The target is the ACB domain-containing protein from Flavobacteriaceae, possibly one domain of a longer chain: MTDLDKRFNKAFEIASAMTDVLPPDIMLRFYAFYTIGKSETNIHIPSGESPVRNGFKLNALFQYNHLSTDEAKEKYIEIVEKYTNQKID
The binder is a nanobody, numbered straight along the chain rather than by an antibody scheme, and it starts as: QVQLQESGGGLVQAGGSLRLSCAVSGITVRSALVYWYRQAPGKQRELVAIIDTYDRTEYADSAKGRFTISRDNTKNTVYLQMDNLKPEDTAVYYCNAIGPSGEYWGQGTQVTVSS

The predicted pose of the binder on its target:
Amino acid sequence: MTDLDKRFNKAFEIASAMTDVLPPDIMLRFYAFYTIGKSETNIHIPSGESPVRNGFKLNALFQYNHLSTDEAKEKYIEIVEKYTNQKID
Amino acid sequence: QVQLQESGGGLVQAGGSLRLSCAVSGITVRSALVYWYRQAPGKQRELVAIIDTYDRTEYADSAKGRFTISRDNTKNTVYLQMDNLKPEDTAVYYCNAIGPSGEYWGQGTQVTVSS
């Protein structure tokens, strides 16, 4: 397990305990960075056609689909640090 | 860890009502985007309703005026009130949450509407 992976897992634990009300667009960044960074085989693209979009999930994933897995892990760590005021070593 | 558990499904006659519950543990529902989906046999899963972190709601056309999504932050639970049910509403209903730690799905609850 790399140092980046340990920090990413710690960020996940911290984020799981968050009680803050985040703006929806910020929440979708957490989702996209985590989903891309967690990608062990395939990125999950929400399925189904609906007049109500999949809650903008697909748009968020497409906005960040250029990131490598490691870049997404780093961005996830950063956004968790920013919104929890913690440093993840 | 994070768990979403749906309940409140069952057999109901057309025109009846059901209230589905999605009890959430491991994350705070106030900080999540929460969705209800449904899937009927042989069909693709479809989005039914959304409630965002600001309590704004949106509905599929098939649900507007009949279904209401709501959130109780003190019980960490999201609801889907389904009124004037039709046989076409027969499906497994799933809740889905997106929080700061990712995406989570419940196991689903069966809703069967007889004519």
Nothing here has been made or tested in a lab: the structures are computed models, and every statement about better or worse binding is a prediction.

Step 1 pairs G26L with I98D, in CDR1 and CDR3 of the binder. The binder with G26L and I98D is a far weaker predicted hit than the current lead, which stays as it was. Ile98 lies against the target's Tyr31 and Lys57. Asp98 still reaches both and even adds a salt bridge to Lys57, but the binder's Tyr37 loses its hydrogen bond to that same lysine. Residue 26 makes only marginal contact with Ser16 either way. A likely reason is that a charged side chain pays too much to leave water here, though the two substitutions can't be separated.

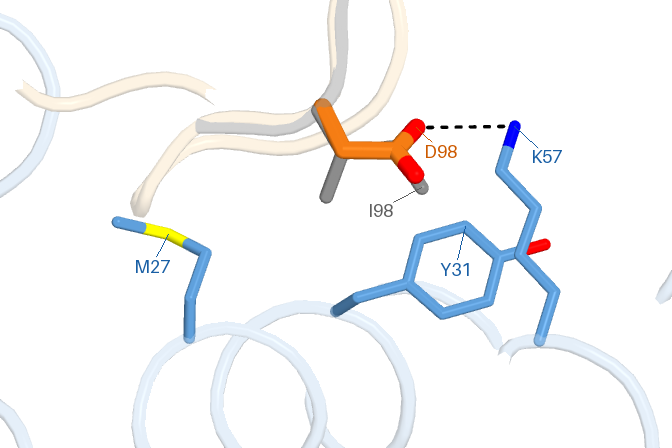
Close-up of I98D, with the old side chain in gray, the new one in orange and the target's Met27, Tyr31 and Lys57 in blue. Each close-up shows one of several predicted models, with close polar atoms joined by dashes; the description keeps to bonds found in a majority of the models.

Step 2 returns to the same CDR3 position with I98M alone. It is I98M that is being evaluated, and the resulting binder is predicted to be looser on the target than the current lead, so it isn't kept. Met98 keeps the contacts with the target's Tyr31 and Lys57 and adds Leu28, so on paper it touches more. What goes missing is again the hydrogen bond from the binder's Tyr37 to Lys57. My inference is that the longer side chain disturbs its surroundings, and the extra greasy contact doesn't make up for it.

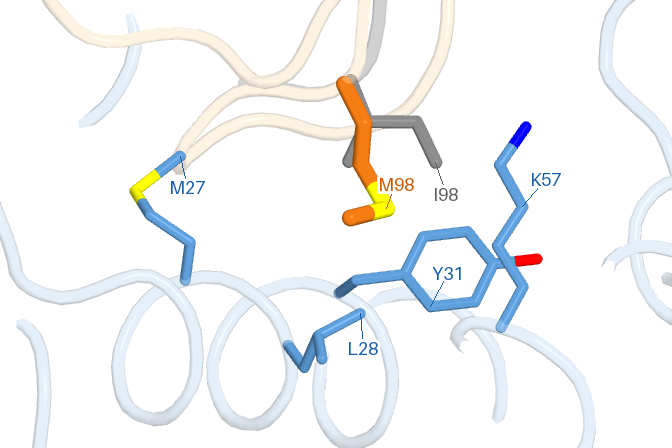
Close-up of I98M beside the target's Met27, Leu28, Tyr31 and Lys57.

Step 3 combines L33F in CDR1 with G102Q in CDR3. With L33F and G102Q, the binder may well bind the target just as before, by prediction, and the current lead is retained. Leu33 sits on a greasy patch made of the target's Pro24, Met27 and Leu28. Phe33 covers the same three and reaches Phe56 too, while Gln102 turns a glancing touch on Tyr34 into real contact with Phe12 and Tyr34. Both side chains at 33 are hydrophobic, which probably explains why the patch tolerates the swap. The added contacts bring no visible gain.

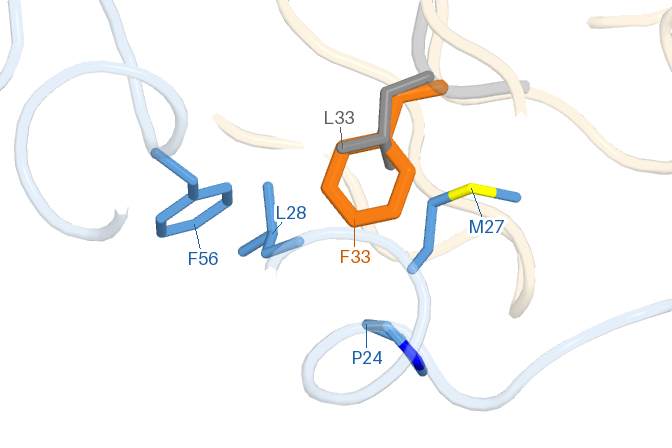
Close-up of L33F with the target's Pro24, Met27, Leu28 and Phe56.

Step 4 joins S31V in CDR1 to G102D in CDR3. The binder with S31V and G102D is predicted to be a far weaker hit than the current lead, and neither change is carried forward. The Ser31 side chain hydrogen-bonds to the target's backbone at Thr19 and Asp20. Val31 can't do that; it only rests against Thr19 and Val21. Asp102, meanwhile, touches Tyr34 and forms a salt bridge with the target's Lys38. Losing a polar side chain that answers exposed backbone is a plausible cause, but Asp102 may share the blame.

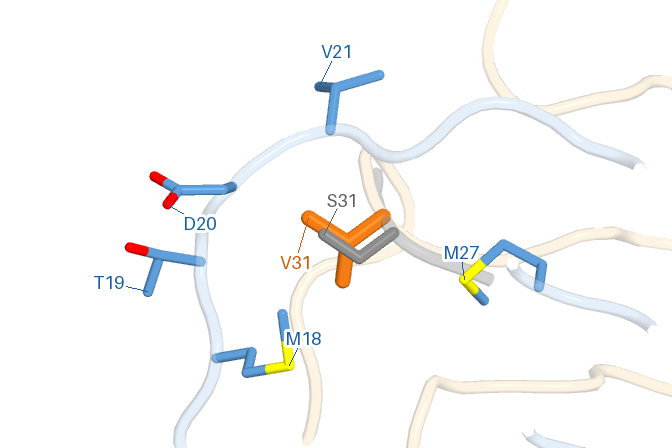
Close-up of S31V near the target's Met18, Thr19, Asp20, Val21 and Met27.

Step 5 is a single CDR2 substitution, D52E. It is D52E that is being evaluated, and the resulting binder is predicted to hold the target about as tightly as the current lead, which remains in place. Asp52 lies against the target's Pro24, and Glu52 does the same. Next door, the binder's Thr53 picks up Val21, and Tyr54 gains a hydrogen bond to the backbone of Val21 while letting go of Pro24. The acid is one carbon longer but carries the same charge, so a small effect seems reasonable.

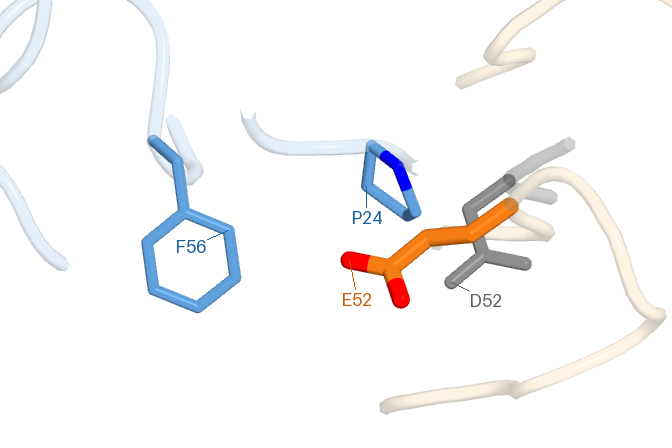
Close-up of D52E with the target's Pro24 and Phe56.

Step 6 tries R30T in CDR1. With R30T, the binder may well bind the target just as before, according to the prediction, and Arg30 stays in the lead. Arg30 leans on the target's Val21. The shorter Thr30 only grazes Thr19 and Val21, while the binder's Leu47, a framework residue, finds contact with Asn54. Since trimming most of the side chain costs so little, Arg30 probably isn't contributing much; its charge has no acidic partner among these contacts.

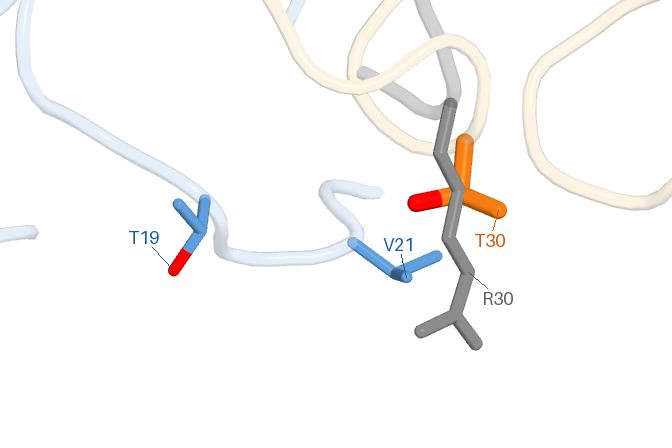
Close-up of R30T beside the target's Thr19 and Val21.

Step 7 moves to the far end of CDR2 with Y59P. The binder with Y59P is a comparable predicted hit to the current lead, so the lead doesn't change. Tyr59 has no lasting contact with the target. Pro59 makes one, a hydrogen bond from its own backbone to the target's Arg53. One new bond at a position that was previously idle doesn't appear to matter much, and an aromatic ring that touches nothing is, presumably, cheap to lose.

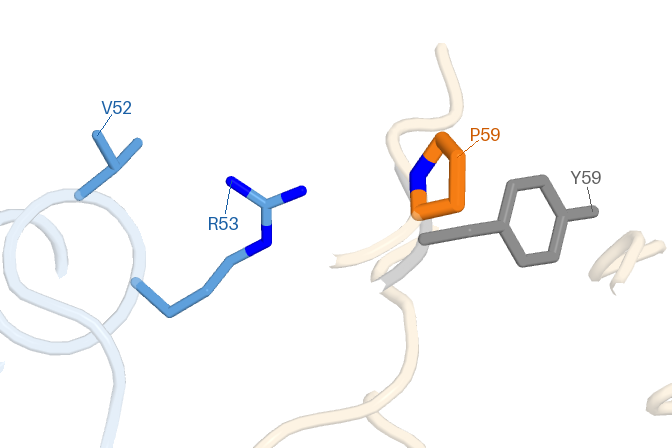
Close-up of Y59P with the target's Val52 and Arg53.

Step 8 changes two CDR2 residues, I50L and T53V. It is I50L with T53V that is being evaluated, and the resulting binder is predicted to be looser on the target than the current lead, which is left alone. The Thr53 side chain hydrogen-bonds to the target's backbone at Leu22. Val53 trades that for greasy contact with Val21 and Pro24. Leu50 loses the slight touch Ile50 had on Arg53. Valine is about the size of threonine but lacks its hydroxyl, so the missing hydrogen bond is the natural suspect, though I50L came along with it.

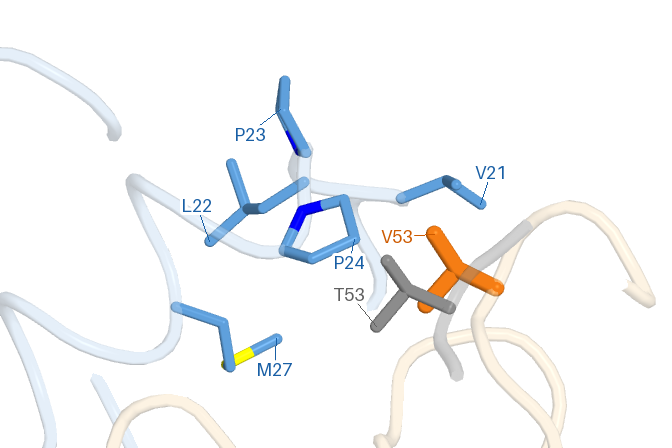
Close-up of T53V near the target's Val21, Leu22, Pro23, Pro24 and Met27.

Step 9 goes back to CDR1 for L33I on its own. With L33I, the binder may well bind the target more avidly, as modelled, and it becomes the current lead. Ile33 touches exactly the residues Leu33 did: the target's Pro24, Met27 and Leu28. The contacts therefore don't explain the gain. The two side chains are equally greasy and differ only in where they branch, so a better fit of shape is a fair guess and no more than that.

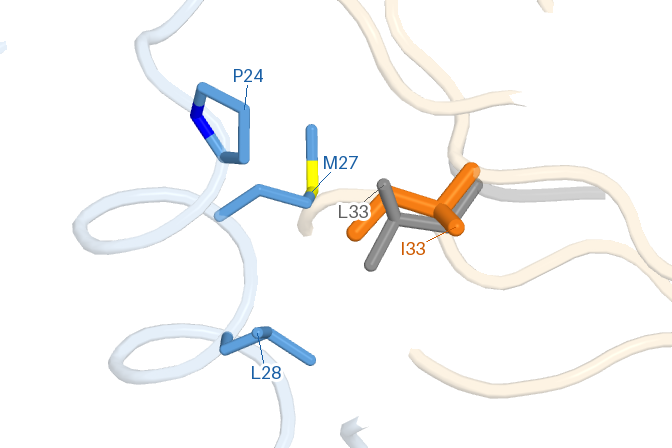
Close-up of L33I against the target's Pro24, Met27 and Leu28.

Step 10 repeats D52E, now on the lead that carries Ile33. The binder with D52E is a weaker predicted hit than the current lead, and Asp52 is kept. The contact changes closely resemble those of step 5: Glu52 stays on the target's Pro24, Thr53 gains Val21, and Tyr54 gains a hydrogen bond to the backbone of Val21 and loses Pro24. This time Tyr54 also reaches Leu22. Nothing in that list accounts for the drop. The useful point is that the same substitution can be judged differently once its background has changed.

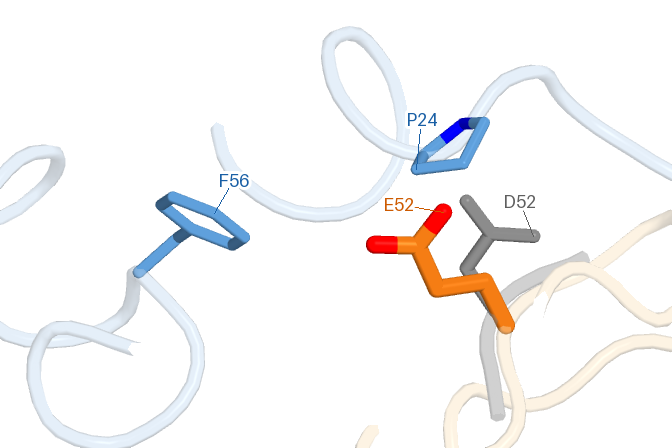
Close-up of D52E on the Ile33 background, with the target's Pro24 and Phe56.

Step 11 replaces two CDR2 neighbors, D52W and T53E. It is D52W with T53E that is being evaluated, and the resulting binder is predicted to be looser on the target than the current lead, so both are dropped. Trp52 covers the target's Pro24 and Phe56, and the binder's Tyr35 gains contact with Gly55 plus a hydrogen bond to its backbone. Against that, Glu53 gives up Thr53's bond to the Leu22 backbone, Ser31 loses its bonds to the backbone of Thr19 and Asp20, and Tyr54 leaves Pro23. The lost polar contacts probably outweigh the new ones; which substitution is responsible stays open.

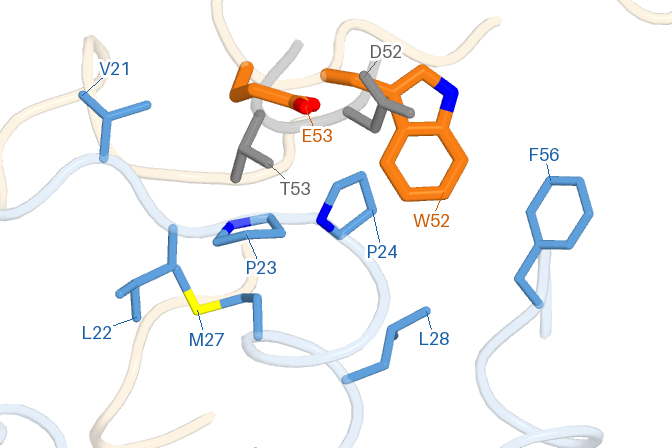
Close-up of T53E and D52W with the target's Val21, Leu22, Pro23, Pro24, Met27, Leu28 and Phe56.

Step 12 puts G26S in CDR1 together with T53N in CDR2. With G26S and T53N, the binder may well bind the target less avidly, by prediction, and the lead stands. Asn53 keeps the hydrogen bond to the target's Leu22 backbone and adds contact with Val21, while Ser26 just brushes Ser16. Yet the binder's Ser31 again loses both of its bonds, to the backbone of Thr19 and Asp20. That loss is the likeliest reason, whichever of the two changes brings it about.

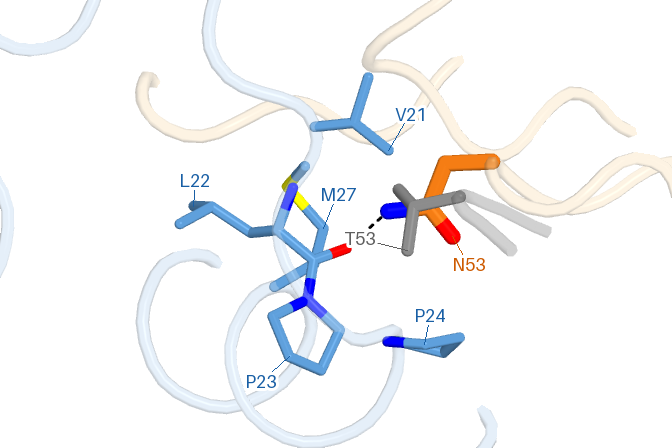
Close-up of T53N with the target's Val21, Leu22, Pro23, Pro24 and Met27.

Step 13 rebuilds the tip of CDR3 with P100F and S101Y. The binder with P100F and S101Y is a stronger predicted hit than the current lead and takes its place. Pro100 sits among the target's Ala15, Met18, Met27 and Phe30, with a hydrogen bond from its backbone to Tyr76. Phe100 keeps all of that and adds Asp20 and Leu22. Tyr101 stays on Phe12, Ala15 and Ser16 and adds Tyr34, but loses Ser101's hydrogen bond to Ser16. A large aromatic ring plausibly suits this greasy pocket better than proline does, although the pair can't be split here.

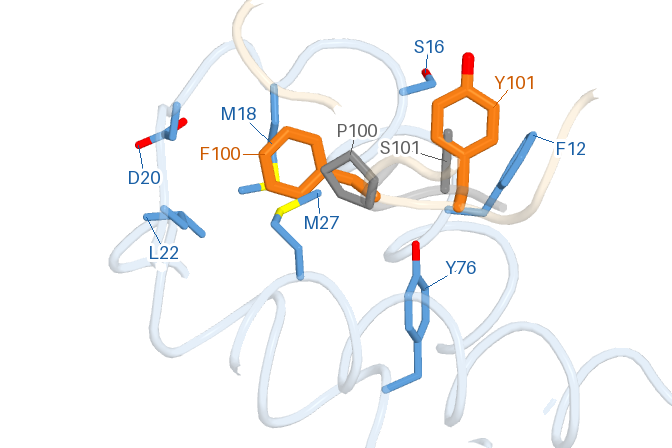
Close-up of P100F and S101Y among the target's Phe12, Ser16, Met18, Asp20, Leu22, Met27 and Tyr76.

Step 14 couples D52L in CDR2 with Y101S, which restores the original CDR3 serine. It is D52L with Y101S that is being evaluated, and the resulting binder is predicted to be tighter on the target than the current lead, so it becomes the new one. Leu52 keeps the target's Pro24 and adds Phe56. Ser101 gives up Tyr34 but regains its hydrogen bond to Ser16. The binder's Tyr35 also gains Gly55, including a hydrogen bond to its backbone. An uncharged, greasy side chain probably fits better than an acid beside Pro24 and Phe56, but the credit belongs to the pair.

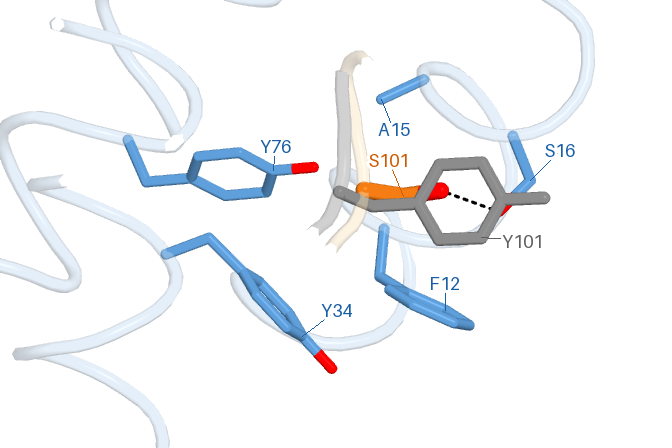
Close-up of Y101S with the target's Phe12, Ala15, Ser16, Tyr34 and Tyr76.

Step 15 tests F100W and E103T, both in CDR3. With F100W and E103T, the binder may well bind the target far less avidly, as predicted, and the lead is unchanged. Trp100 reaches the target's Tyr83 and Thr84 and hydrogen-bonds to the backbone of Asp20, but its own backbone loses the bond to Tyr76. Thr103 still touches Tyr31 but can't form Glu103's salt bridge with Lys57. Ser31 also loses its bond to Asp20. The missing charge pair is one probable cause, and the bulkier ring at 100 may be another.

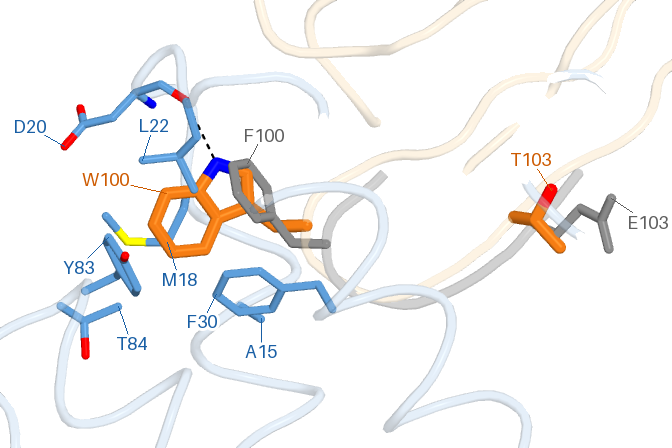
Close-up of F100W and E103T with the target's Ala15, Met18, Asp20, Leu22, Phe30, Tyr83 and Thr84.

Step 16 brings in Y35K from CDR1 and G102F from CDR3. The binder with Y35K and G102F is a far weaker predicted hit than the current lead, and neither is adopted. Tyr35 touches the target's Gly55 and Lys57 and hydrogen-bonds to the backbone of Gly55; Lys35 has no lasting contact at all. Phe102 gains Phe12, but the whole binder shifts, and Tyr37 loses its hydrogen bond to Lys57. Placing a positive charge near the target's Lys57 likely causes repulsion, with Phe102's share unknown.

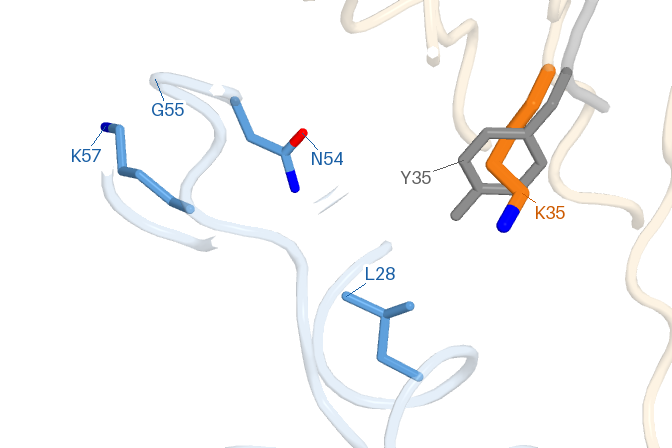
Close-up of Y35K with the target's Leu28, Asn54, Gly55 and Lys57.

Step 17 revisits CDR3 with I98S. It is I98S that is being evaluated, and the resulting binder is predicted to bind the target about as tightly as the current lead, which keeps Ile98. In this lead Ile98 touches only the target's Tyr31, and Ser98 hardly does that. The binder's Tyr35 and Ile50 also lose their contacts with Gly55. You'd expect a penalty from that list, and the contacts don't say why none appears.

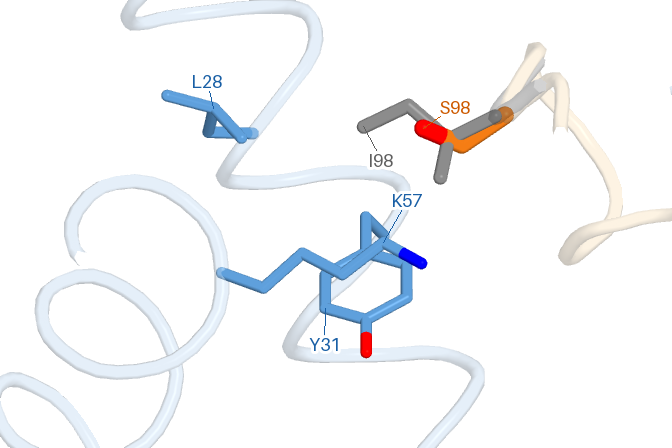
Close-up of I98S with the target's Leu28, Tyr31 and Lys57.

So the best design overall is the one from step 14. It differs from the start by L33I, D52L and P100F, and is predicted to bind far better than the start: QVQLQESGGGLVQAGGSLRLSCAVSGITVRSAIVYWYRQAPGKQRELVAIILTYDRTEYADSAKGRFTISRDNTKNTVYLQMDNLKPEDTAVYYCNAIGFSGEYWGQGTQVTVSS

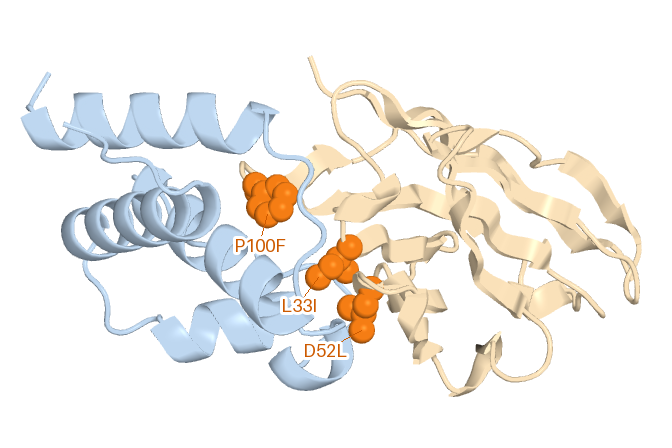
The whole final complex, with the target in pale blue, the binder in pale orange and the side chains that differ from the start as orange spheres.

What do the predictions favor against this target? First, greasy side chains where the target is greasy. Position 33 wants a hydrophobic residue against Pro24, Met27 and Leu28, with Ile ahead of Leu, and Phe (tried alongside G102Q) no better than Leu. Position 100 seems to want Phe among Ala15, Met18, Leu22, Met27 and Phe30; Trp fared badly, but only together with the loss of Glu103. Position 52 seems to suit Leu, beside Pro24 and Phe56, though that gain came with Y101S.

Second, small polar side chains that meet the target's backbone. Keep Ser31 for Thr19 and Asp20: all three steps that lost both of its bonds came out worse. Keep Thr53 for Leu22, since Val, Glu and Asn all sat in weaker designs, each with a partner change. Ser101 works well under Phe100, but Tyr there was also part of an improvement.

Third, respect the target's Lys57. Glu103 pairs with it, Tyr37 hydrogen-bonds to it, and every step that lost the Tyr37 bond was predicted to be worse. Tyr35 is best left aromatic and uncharged; a lysine there looks like a poor idea. At position 98, avoid Met, and probably Asp, while Ser is tolerated in the final design.

Arg30 and Tyr59 look like places with freedom to vary, at least in the starting background. And don't count contacts as if they were binding: several substitutions here gained some and still came out no better, or worse.